# An antibody Fv against a Sulfitobacter histidine kinase

A glutamate stood out at this site on a Sulfitobacter histidine kinase: it projected from a helix beside hydrophobic side chains and met the starting antibody through a salt bridge, a backbone hydrogen bond and packing. The structures described here were models, and each effect on binding was predicted from them rather than measured.

Target: MIDWLKINSLRDEIGKDDFPEVVEIFIEEVAEMISGLPPKGSRDTLGADLHALKGSALNLGFADFANLCQIGETRAANGDAAGIELEPILKCYEESKNAFLSGLENGKLT

Starting Fv: VH: EVQLVESGGGLIQPGGSLRLSCVVSGFKLFYFSMSWIRQAPGKGLEWVSVIKLFGRTYYADSVKGRFTISRDSSQNTLYLQMNSLRAEDTAVYYCARLLRRSSAWGQGTLVTVSS VL: DIQMTQSPSPLSASVGDRVTITCQASQDINRYLNWYQQKPGKAPKLLIHDATSLQAGVPSRFSGSGSGTDFTFTISSLQPEDIATYYCQQIASYISTFGGGTKVEIK

Co-folded model of the target and the binder:
């Protein structure tokens, strides 16, 4: 679900003092990208949207969410954007976000 | 230590082009939204452009279609390409990292658009 | 865009006076408002974030209050080194807009 080694590396690159605020901004920007998905957004751009979300997911260490975004991106590239099931992807994001925030509180970072 | 250093300002005639650079140190630019803010002589602060964390860009109406914000993460450098310059673009241009609870600004680079 | 209306501009006061600057947003911005100080020839310096929270190292004579659309910045006892222009900035939107500024001068 969460690649805590990646998150430790991310914190070191960002800096400990800035990391909490950058995490908040990161999550807010992902939430905005998600709010632009169907039904509000178009399935015509869904492949590109999932590609962008995958990149964000990898930066946060949200490994399972990144994998689901990749699967959806591949389906869109094969002409099946209409068949992409968004609910499992969004549920995985929420679970990953909650695990990440809980792990930050519970000292998963070294 | 966080530092932002702008360069590329100067005197240019109307209709000309300049590219501003902002070299950052003490943080990796890739992980942050980055902004350009300008200040005309004797005037207030005006937001110009932002490049968001995931590459989306936004522009003030006064510069839309003429200015392009970009970044090169390998060089840790933010850019502002300014085309079709007008006298009203004369200002000190600041590069800034604007977070909710903190901000970091460069010292600014002066752009003068005059015949 | 969210419009920020700042007053007064300019402002003259004596050393030791209480200085009050107001900022009004064109729509509800919750507490997502910052206050900056700018001295001539220098970049703006963040003094207050989230409407009320002082940056580290900022003297306690500076304070901020308000939420929603109406915000106040106060210098409880003006000092000579406080001569500057002060700006509010909203950060509720990707398009971060500034107030017009308040130049504080000594009488």
């Amino acid at each position: 679900m969460i690649d805590w080694l990646k998150i430790n590396s991310l914190r070191d690159e960002i800096g400990k003092d800035d990391f909490p605020e950058v995490v908040e901004i990161f999550i807010e920007e992902v939430a905005e990208m998600i709010s632009g998905l169907p039904p509000k957004g178009s399935r015509d751009t869904l492949g590109a949207d999932l590609h962008a979300l995958k990149g964000s997911a990898l930066n946060l260490g949200f490994a399972d969410f990144a994998n689901l975004c990749q699967i959806g991106e591949t389906r869109a590239a094969n002409g099946d954007a209409a068949g992409i099931e968004l609910e499992p992807i969004l549920k995985c994001y929420e679970e990953s976000k909650n695990a990440f925030l809980s792990g930050l509180e519970n000292g998963k970072l070294t | 230590e966080v530092q932002l250093v702008e360069s590329g300002g100067g005197l240019i005639q109307p209709g000309g082009s300049l590219r501003l650079s902002c070299v950052v140190s003490g943080f990796k630019l890739f992980y942050f939204s980055m902004s350009w803010i300008r200040q005309a002589p004797g005037k207030g602060l005006e937001w110009v452009s932002v490049i968001k964390l995931f590459g989306r860009t936004y522009y003030a109406d006064s510069v839309k279609g003429r200015f392009t914000i970009s970044r090169d993460s390998s060089q840790n450098t933010l850019y502002l390409q300014m085309n079709s310059l007008r006298a009203e673009d004369t200002a000190v241009y600041y590069c800034a990292r604007l977070l909710r609870r903190s901000s970091a600004w460069g010292q600014g680079t002066l752009v003068t658009v005059s015949s | 865009d969210i419009q920020m209306t700042q007053s007064p501009s300019p402002l003259s006061a004596s050393v030791g006076d209480r200085v009050t600057i107001t900022c009004q947003a064109s729509q509800d911005i919750n507490r997502y408002l910052n206050w900056y100080q700018q001295k001539p020839g220098k970049a703006p310096k963040l003094l207050i974030h989230d409407a009320t929270s002082l940056q580290a190292g900022v003297p306690s004579r500076f304070s901020g209050s308000g939420s929603g659309t109406d915000f106040t910045f106060t210098i409880s006892s003006l000092q000579p080194e406080d001569i500057a222009t002060y700006y509010c900035q909203q950060i509720a939107s990707y398009i971060s807009t500034f107030g017009g500024g308040t130049k504080v001068e000594i009488k």

Numbering ran sequentially along each chain. That glutamate was the target's Glu29. Each step was compared with the incumbent, the best design up to that point.

## Step 1: heavy-chain F54K+R100L

Phe54 in CDR-H2 lay against target Phe26, Glu29, Met33 and Ser56. Arg100 in CDR-H3 formed salt bridges with target Glu24 and Glu28 and a backbone hydrogen bond to Glu21. By the model's reckoning, the variant was a far weaker binder than the starting design. It found no reliable pose. Putting charge on a greasy patch and removing it beside acids were both plausible causes.

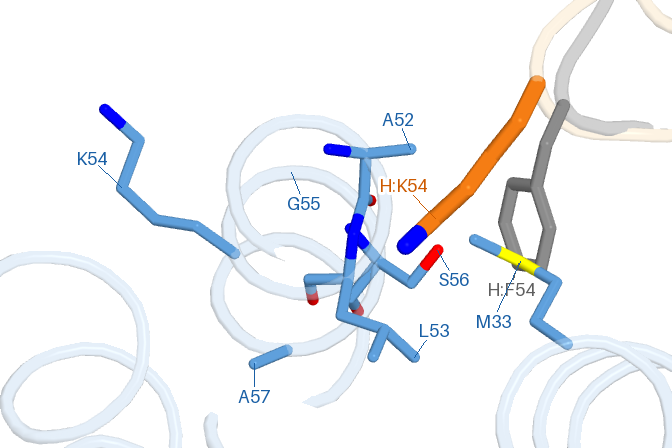
Heavy-chain F54K laid onto the earlier pose near target Met33 and Ser56, with the old side chain gray, the new one orange and target residues blue. The close-ups each come from a single predicted structure, whose polar contacts are dashed; the text counts only contacts that most of the models share.

## Step 2: heavy-chain K52R

Lys52 in CDR-H2 rested on target Glu29 and paired with its charge. The binding call for K52R was a predicted gain, and it became the incumbent. Arginine kept those contacts and added a salt bridge to target Glu32, which light-chain Tyr94 relinquished. The broad guanidinium group probably spanned the neighboring acids better than an amine could.

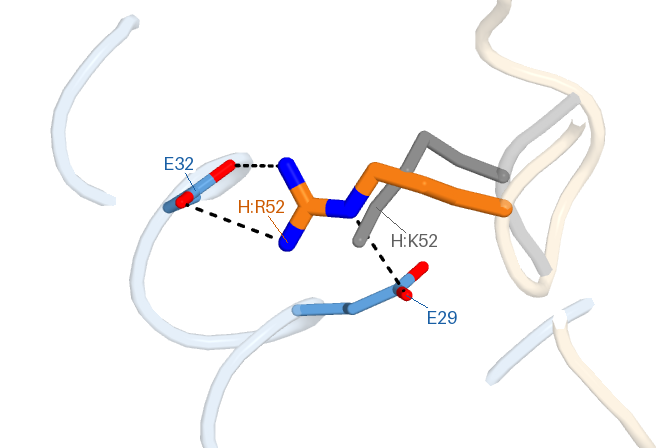
Heavy-chain K52R with target Glu29 and Glu32.

## Step 3: heavy-chain L99Y

Leu99 in CDR-H3 touched target Asp18 and Glu21. One would expect the variant to bind about as tightly as the incumbent, which stayed. Tyrosine exchanged the Asp18 contact for target Val22 and Ile25, apparently an even trade.

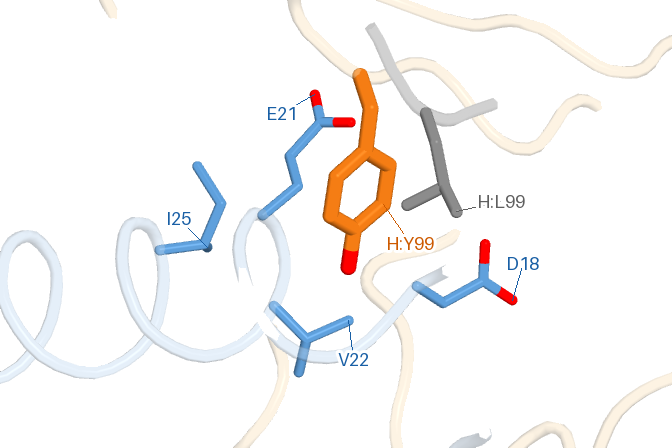
Heavy-chain L99Y with target Asp18, Glu21, Val22 and Ile25.

## Step 4: heavy-chain R52D+R56K

In CDR-H2, Arg52 bridged target Glu29 and Glu32, and Arg56 also paired with Glu32. Binding was assessed as far weaker than the incumbent's, and no dependable pose emerged. Repulsion between the new aspartate and the glutamates was the likeliest cause, although neither mutation was tested alone.

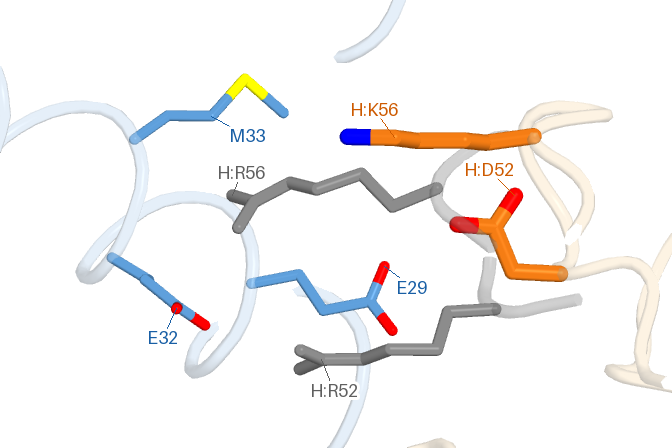
Heavy-chain R52D+R56K with target Glu29, Glu32 and Met33.

## Step 5: heavy-chain Y31P

Tyr31 in CDR-H1 covered target Leu10, Glu13 and Ile14 and hydrogen-bonded to Glu13. The model reckoned the variant about as good a binder as the incumbent, and it was not adopted. Proline lost Glu13 but touched target Leu10, Ile14 and Val22, while backbone bonds from heavy-chain Leu53 and Arg101 lapsed. The aromatic ring seemed dispensable.

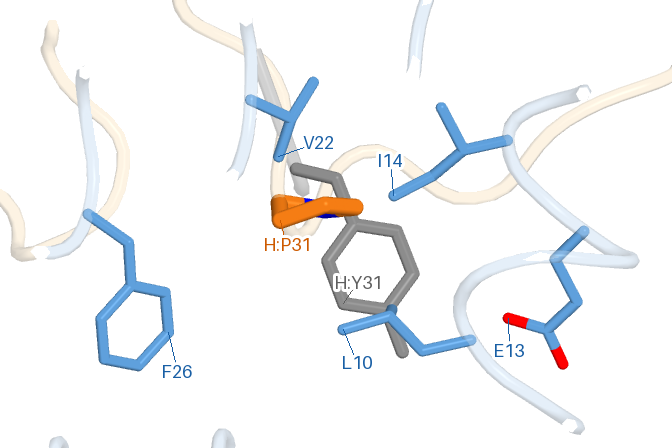
Heavy-chain Y31P with target Leu10, Glu13, Ile14 and Val22.

## Step 6: heavy-chain F32R+L53M+F54W+L99N

Phe32 in CDR-H1 contacted target Ile14 and Val22. Leu53 in CDR-H2 sat on target Ile25 and Phe26, its backbone bonded to Glu29. Phe54 and Leu99 held their earlier contacts. The computed call was a large loss, with no credible pose. Arginine may have been ill suited to the nonpolar surface beneath Phe32, but the blame could not be divided.

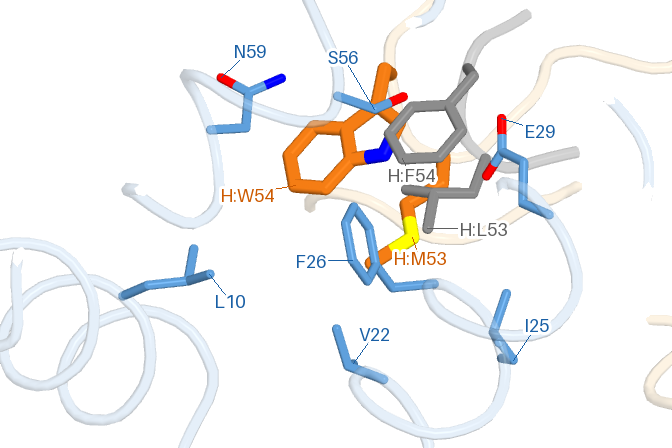
Heavy-chain F54W and L53M with target Ile25, Phe26, Glu29 and Ser56.

## Step 7: heavy-chain Y31N + light-chain I91M

Heavy-chain Tyr31 still met target Leu10, Glu13 and Ile14, whereas light-chain Ile91 in CDR-L3 had no lasting target contact. One would expect this variant to bind more tightly, and both mutations were carried forward. Asn31 retained the Glu13 hydrogen bond and the Ile14 contact, and Met91 stayed off the target. The contacts did not explain the gain or say which mutation supplied it.

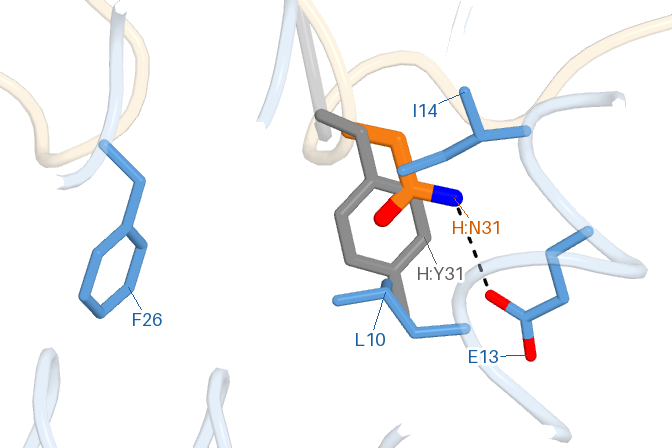
Heavy-chain Y31N with target Leu10, Glu13 and Ile14.

## Step 8: heavy-chain L53Y+R56M+R97H + light-chain Y94L

Heavy-chain Leu53 lay on target Ile25 and Phe26, Arg56 paired with target Glu32, and Arg97 in CDR-H3 paired with target Asp18. Light-chain Tyr94 in CDR-L3 only grazed Glu32. Predicted binding was far weaker than the incumbent's, and the model could not settle on a pose. Withdrawing positive charge from an acidic surface probably contributed.

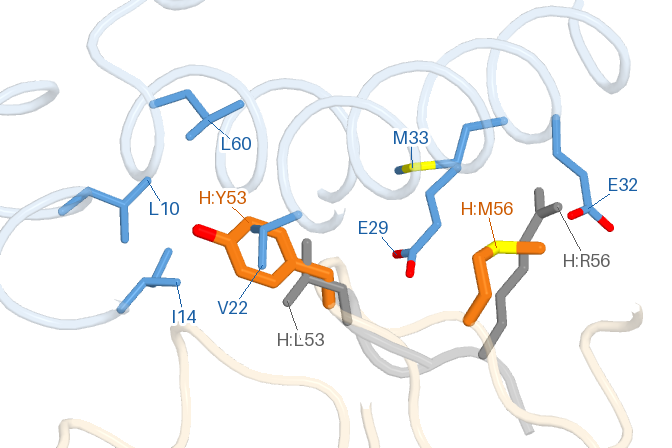
Heavy-chain L53Y and R56M with target Val22, Glu29, Glu32 and Met33.

## Step 9: heavy-chain R56N+L99V

Arg56 supplied a salt bridge to target Glu32, and Leu99 leaned on target Asp18 and Glu21. By the model's reckoning, the variant was a much weaker binder. Its placement was uncertain. The lost charge, the shorter side chain at 99, or both could have been responsible.

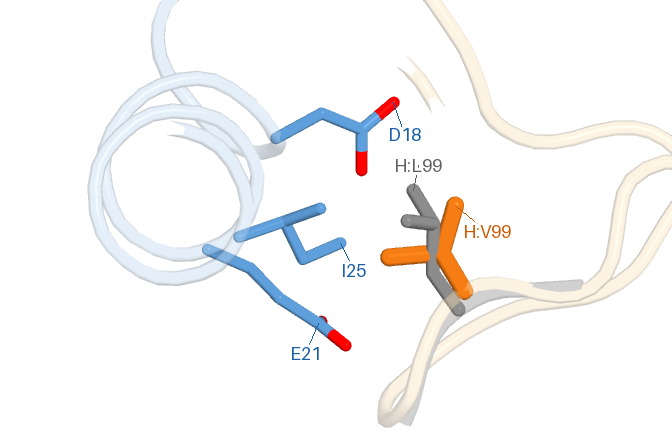
Heavy-chain L99V laid onto the earlier pose beside target Asp18, Glu21 and Ile25.

## Step 10: heavy-chain L29I+S33P+F54L+S102T

In CDR-H1, Leu29 had no steady hold on the target and Ser33 brushed target Glu29. Phe54 touched target Phe26, Glu29 and Ser56, with a backbone bond to Glu29. Ser102 in CDR-H3 hydrogen-bonded to target Asp18.

The binding call was a predicted gain, and all four mutations entered the incumbent. Pro33 now met target Ile25. Leu54 kept the backbone bond and nestled among target Glu29, Val30, Met33 and Ser56. Thr102 preserved the Asp18 bond, and Ile29 remained out of contact. Better nonpolar fit was a reasonable inference, but no single mutation could claim it.

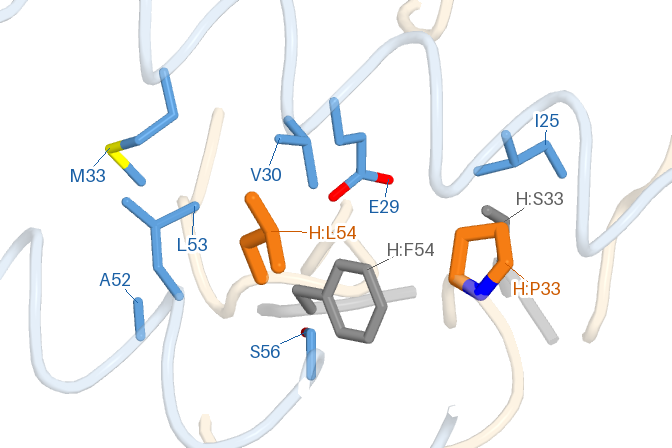
Heavy-chain F54L and S33P with target Ile25, Glu29, Val30, Met33 and Ser56.

## Step 11: heavy-chain L54P

Leu54 combined its backbone bond to target Glu29 with packing that reached Val30 and Met33. One would expect the variant to bind far more weakly than the incumbent. Proline, which lacks an amide hydrogen, lost that bond and touched only target Glu29 and Ser56. Heavy-chain Leu53 lost its own backbone bond, and Arg52 shifted from target Glu32 to Glu28. New polar contacts to Glu29 from heavy-chain Arg56 and Tyr58 evidently did not compensate.

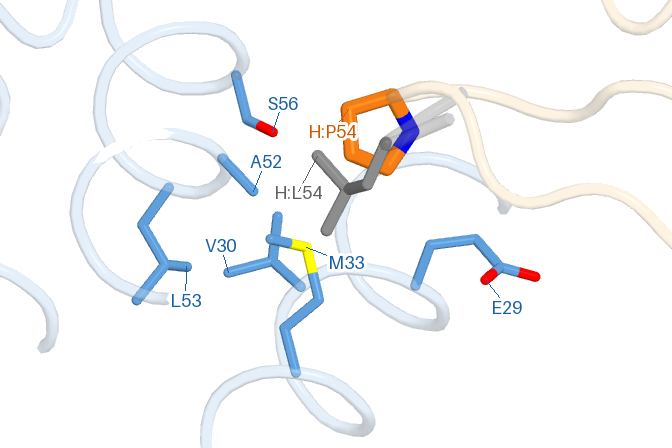
Heavy-chain L54P with target Glu29, Val30, Met33 and Ser56.

## Step 12: heavy-chain T102S

Thr102 hydrogen-bonded to target Asp18. The revertant's binding was assessed as on par with the incumbent's, and threonine stayed. Serine made the same bond, suggesting that the extra methyl group had added little in step 10.

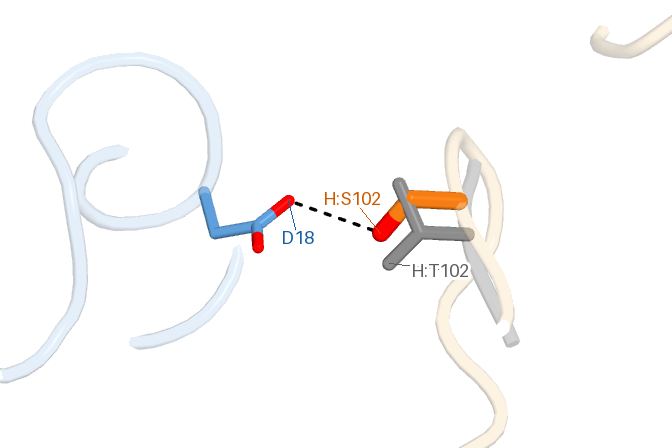
Heavy-chain T102S with target Asp18.

## Step 13: heavy-chain N31H

Asn31 bonded to target Glu13 and touched Ile14. The model rated the variant roughly the incumbent's equal as a binder, so asparagine remained. Histidine kept both contacts and added target Leu10, another sign that this position tolerated varied shapes.

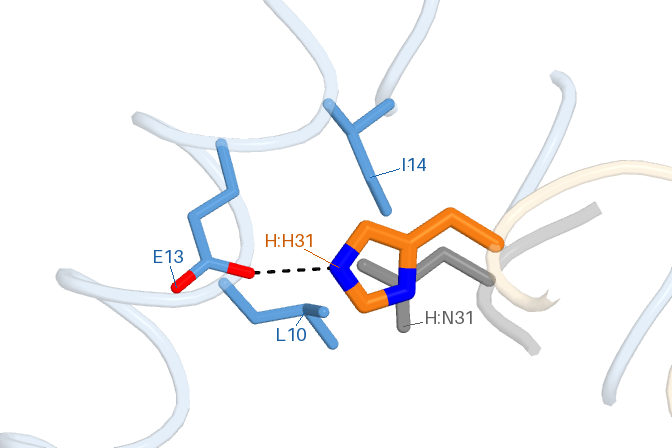
Heavy-chain N31H with target Leu10, Glu13 and Ile14.

## Step 14: heavy-chain L54T+R97K+L99V+R100Y

Leu54 occupied the patch around target Val30 and Met33. In CDR-H3, Arg97 paired with target Asp18, Leu99 touched Asp18 and Glu21, and the Arg100 backbone bonded to Glu21. The computed call was a heavy loss.

Thr54 added a hydrogen bond to target Glu29 but lost Val30 and Ser56. Lys97 scarcely reached target Asp18, and Val99 left it for Ile25. Tyr100 gained packing and a hydrogen bond to target Glu28. The forfeited salt bridge and thinner packing at 54 may have outweighed these additions.

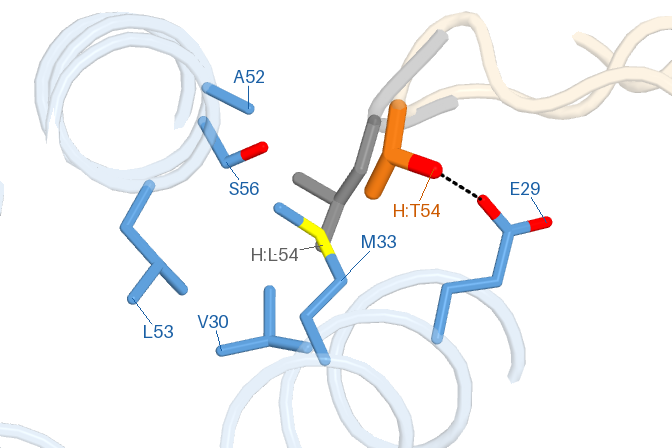
Heavy-chain L54T with target Glu29, Val30, Met33 and Ser56.

## Step 15: heavy-chain L53Y

Leu53 fitted against target Ile25, Phe26 and Glu29, with a backbone bond to Glu29. One would expect the variant to bind more weakly than the incumbent. Tyrosine kept the bond and Phe26 but gave up packing on Ile25 and Glu29, reaching target Ser56 instead. The ring was probably too long for the leucine's niche.

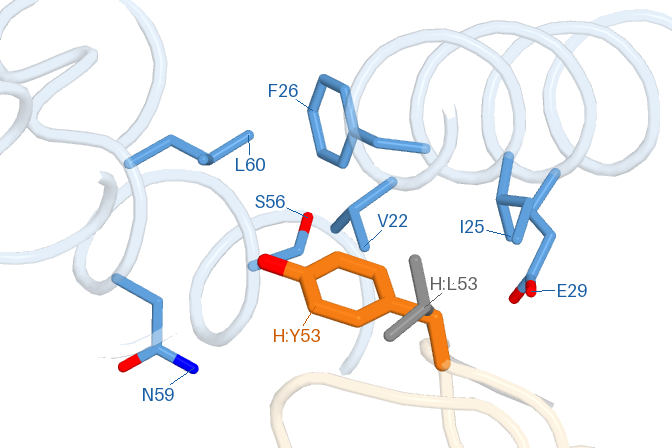
Heavy-chain L53Y with target Ile25, Phe26, Glu29 and Ser56.

## Step 16: heavy-chain L54M+R56K+R97W+L99N

Leu54 held its nonpolar patch, while Arg56 by now only skimmed target Glu32 and Met33. Arg97 and Leu99 both engaged target Asp18. Binding was assessed as far weaker than the incumbent's, with no trustworthy pose. Losing the Asp18 salt bridge was one plausible cause among several.

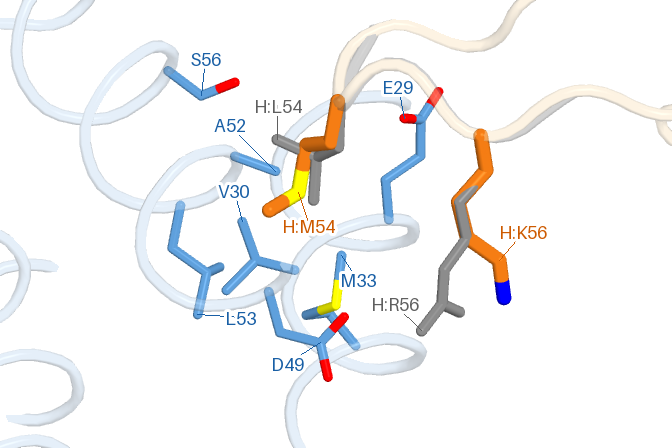
Heavy-chain L54M and R56K laid onto the earlier pose near target Glu29, Val30 and Met33.

## The final design

The best design was that of step 10, carrying heavy-chain L29I+Y31N+S33P+K52R+F54L+S102T and light-chain I91M. It was predicted to bind far better than the start, through a confidently modelled interface made by the heavy chain.

Final Fv: VH: EVQLVESGGGLIQPGGSLRLSCVVSGFKIFNFPMSWIRQAPGKGLEWVSVIRLLGRTYYADSVKGRFTISRDSSQNTLYLQMNSLRAEDTAVYYCARLLRRTSAWGQGTLVTVSS VL: DIQMTQSPSPLSASVGDRVTITCQASQDINRYLNWYQQKPGKAPKLLIHDATSLQAGVPSRFSGSGSGTDFTFTISSLQPEDIATYYCQQMASYISTFGGGTKVEIK

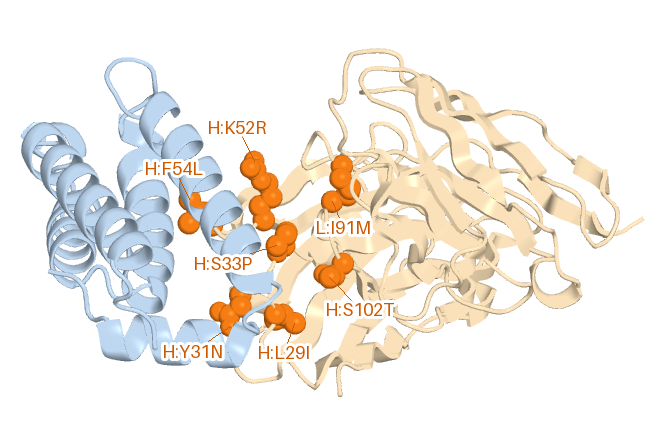
The final complex, with the target pale blue, the binder pale orange and side chains that differ from the start as orange spheres.

## What the target asked of a binder

The predictions favored a close grip on target Glu29 by heavy-chain CDR-H2: arginine at 52 to span Glu29 and Glu32, and leucines at 53 and 54 to offer backbone hydrogen bonds while covering Ile25, Phe26, Val30 and Met33. Heavy-chain Phe32 and Pro33 extended the nonpolar cover over target Ile14, Val22 and Ile25.

Around target Asp18 and Glu21, the favored designs kept heavy-chain Arg97, a hydroxyl at 102, leucine or tyrosine at 99, and backbone bonds from 100 and 101. Near target Glu13, which paired with heavy-chain Lys28, position 31 was permissive.

The clearest things to avoid were heavy-chain proline at 54 and tyrosine at 53. Acid at 52 and replacement of Arg56 or Arg97 also accompanied large predicted losses, though only in combination with other mutations.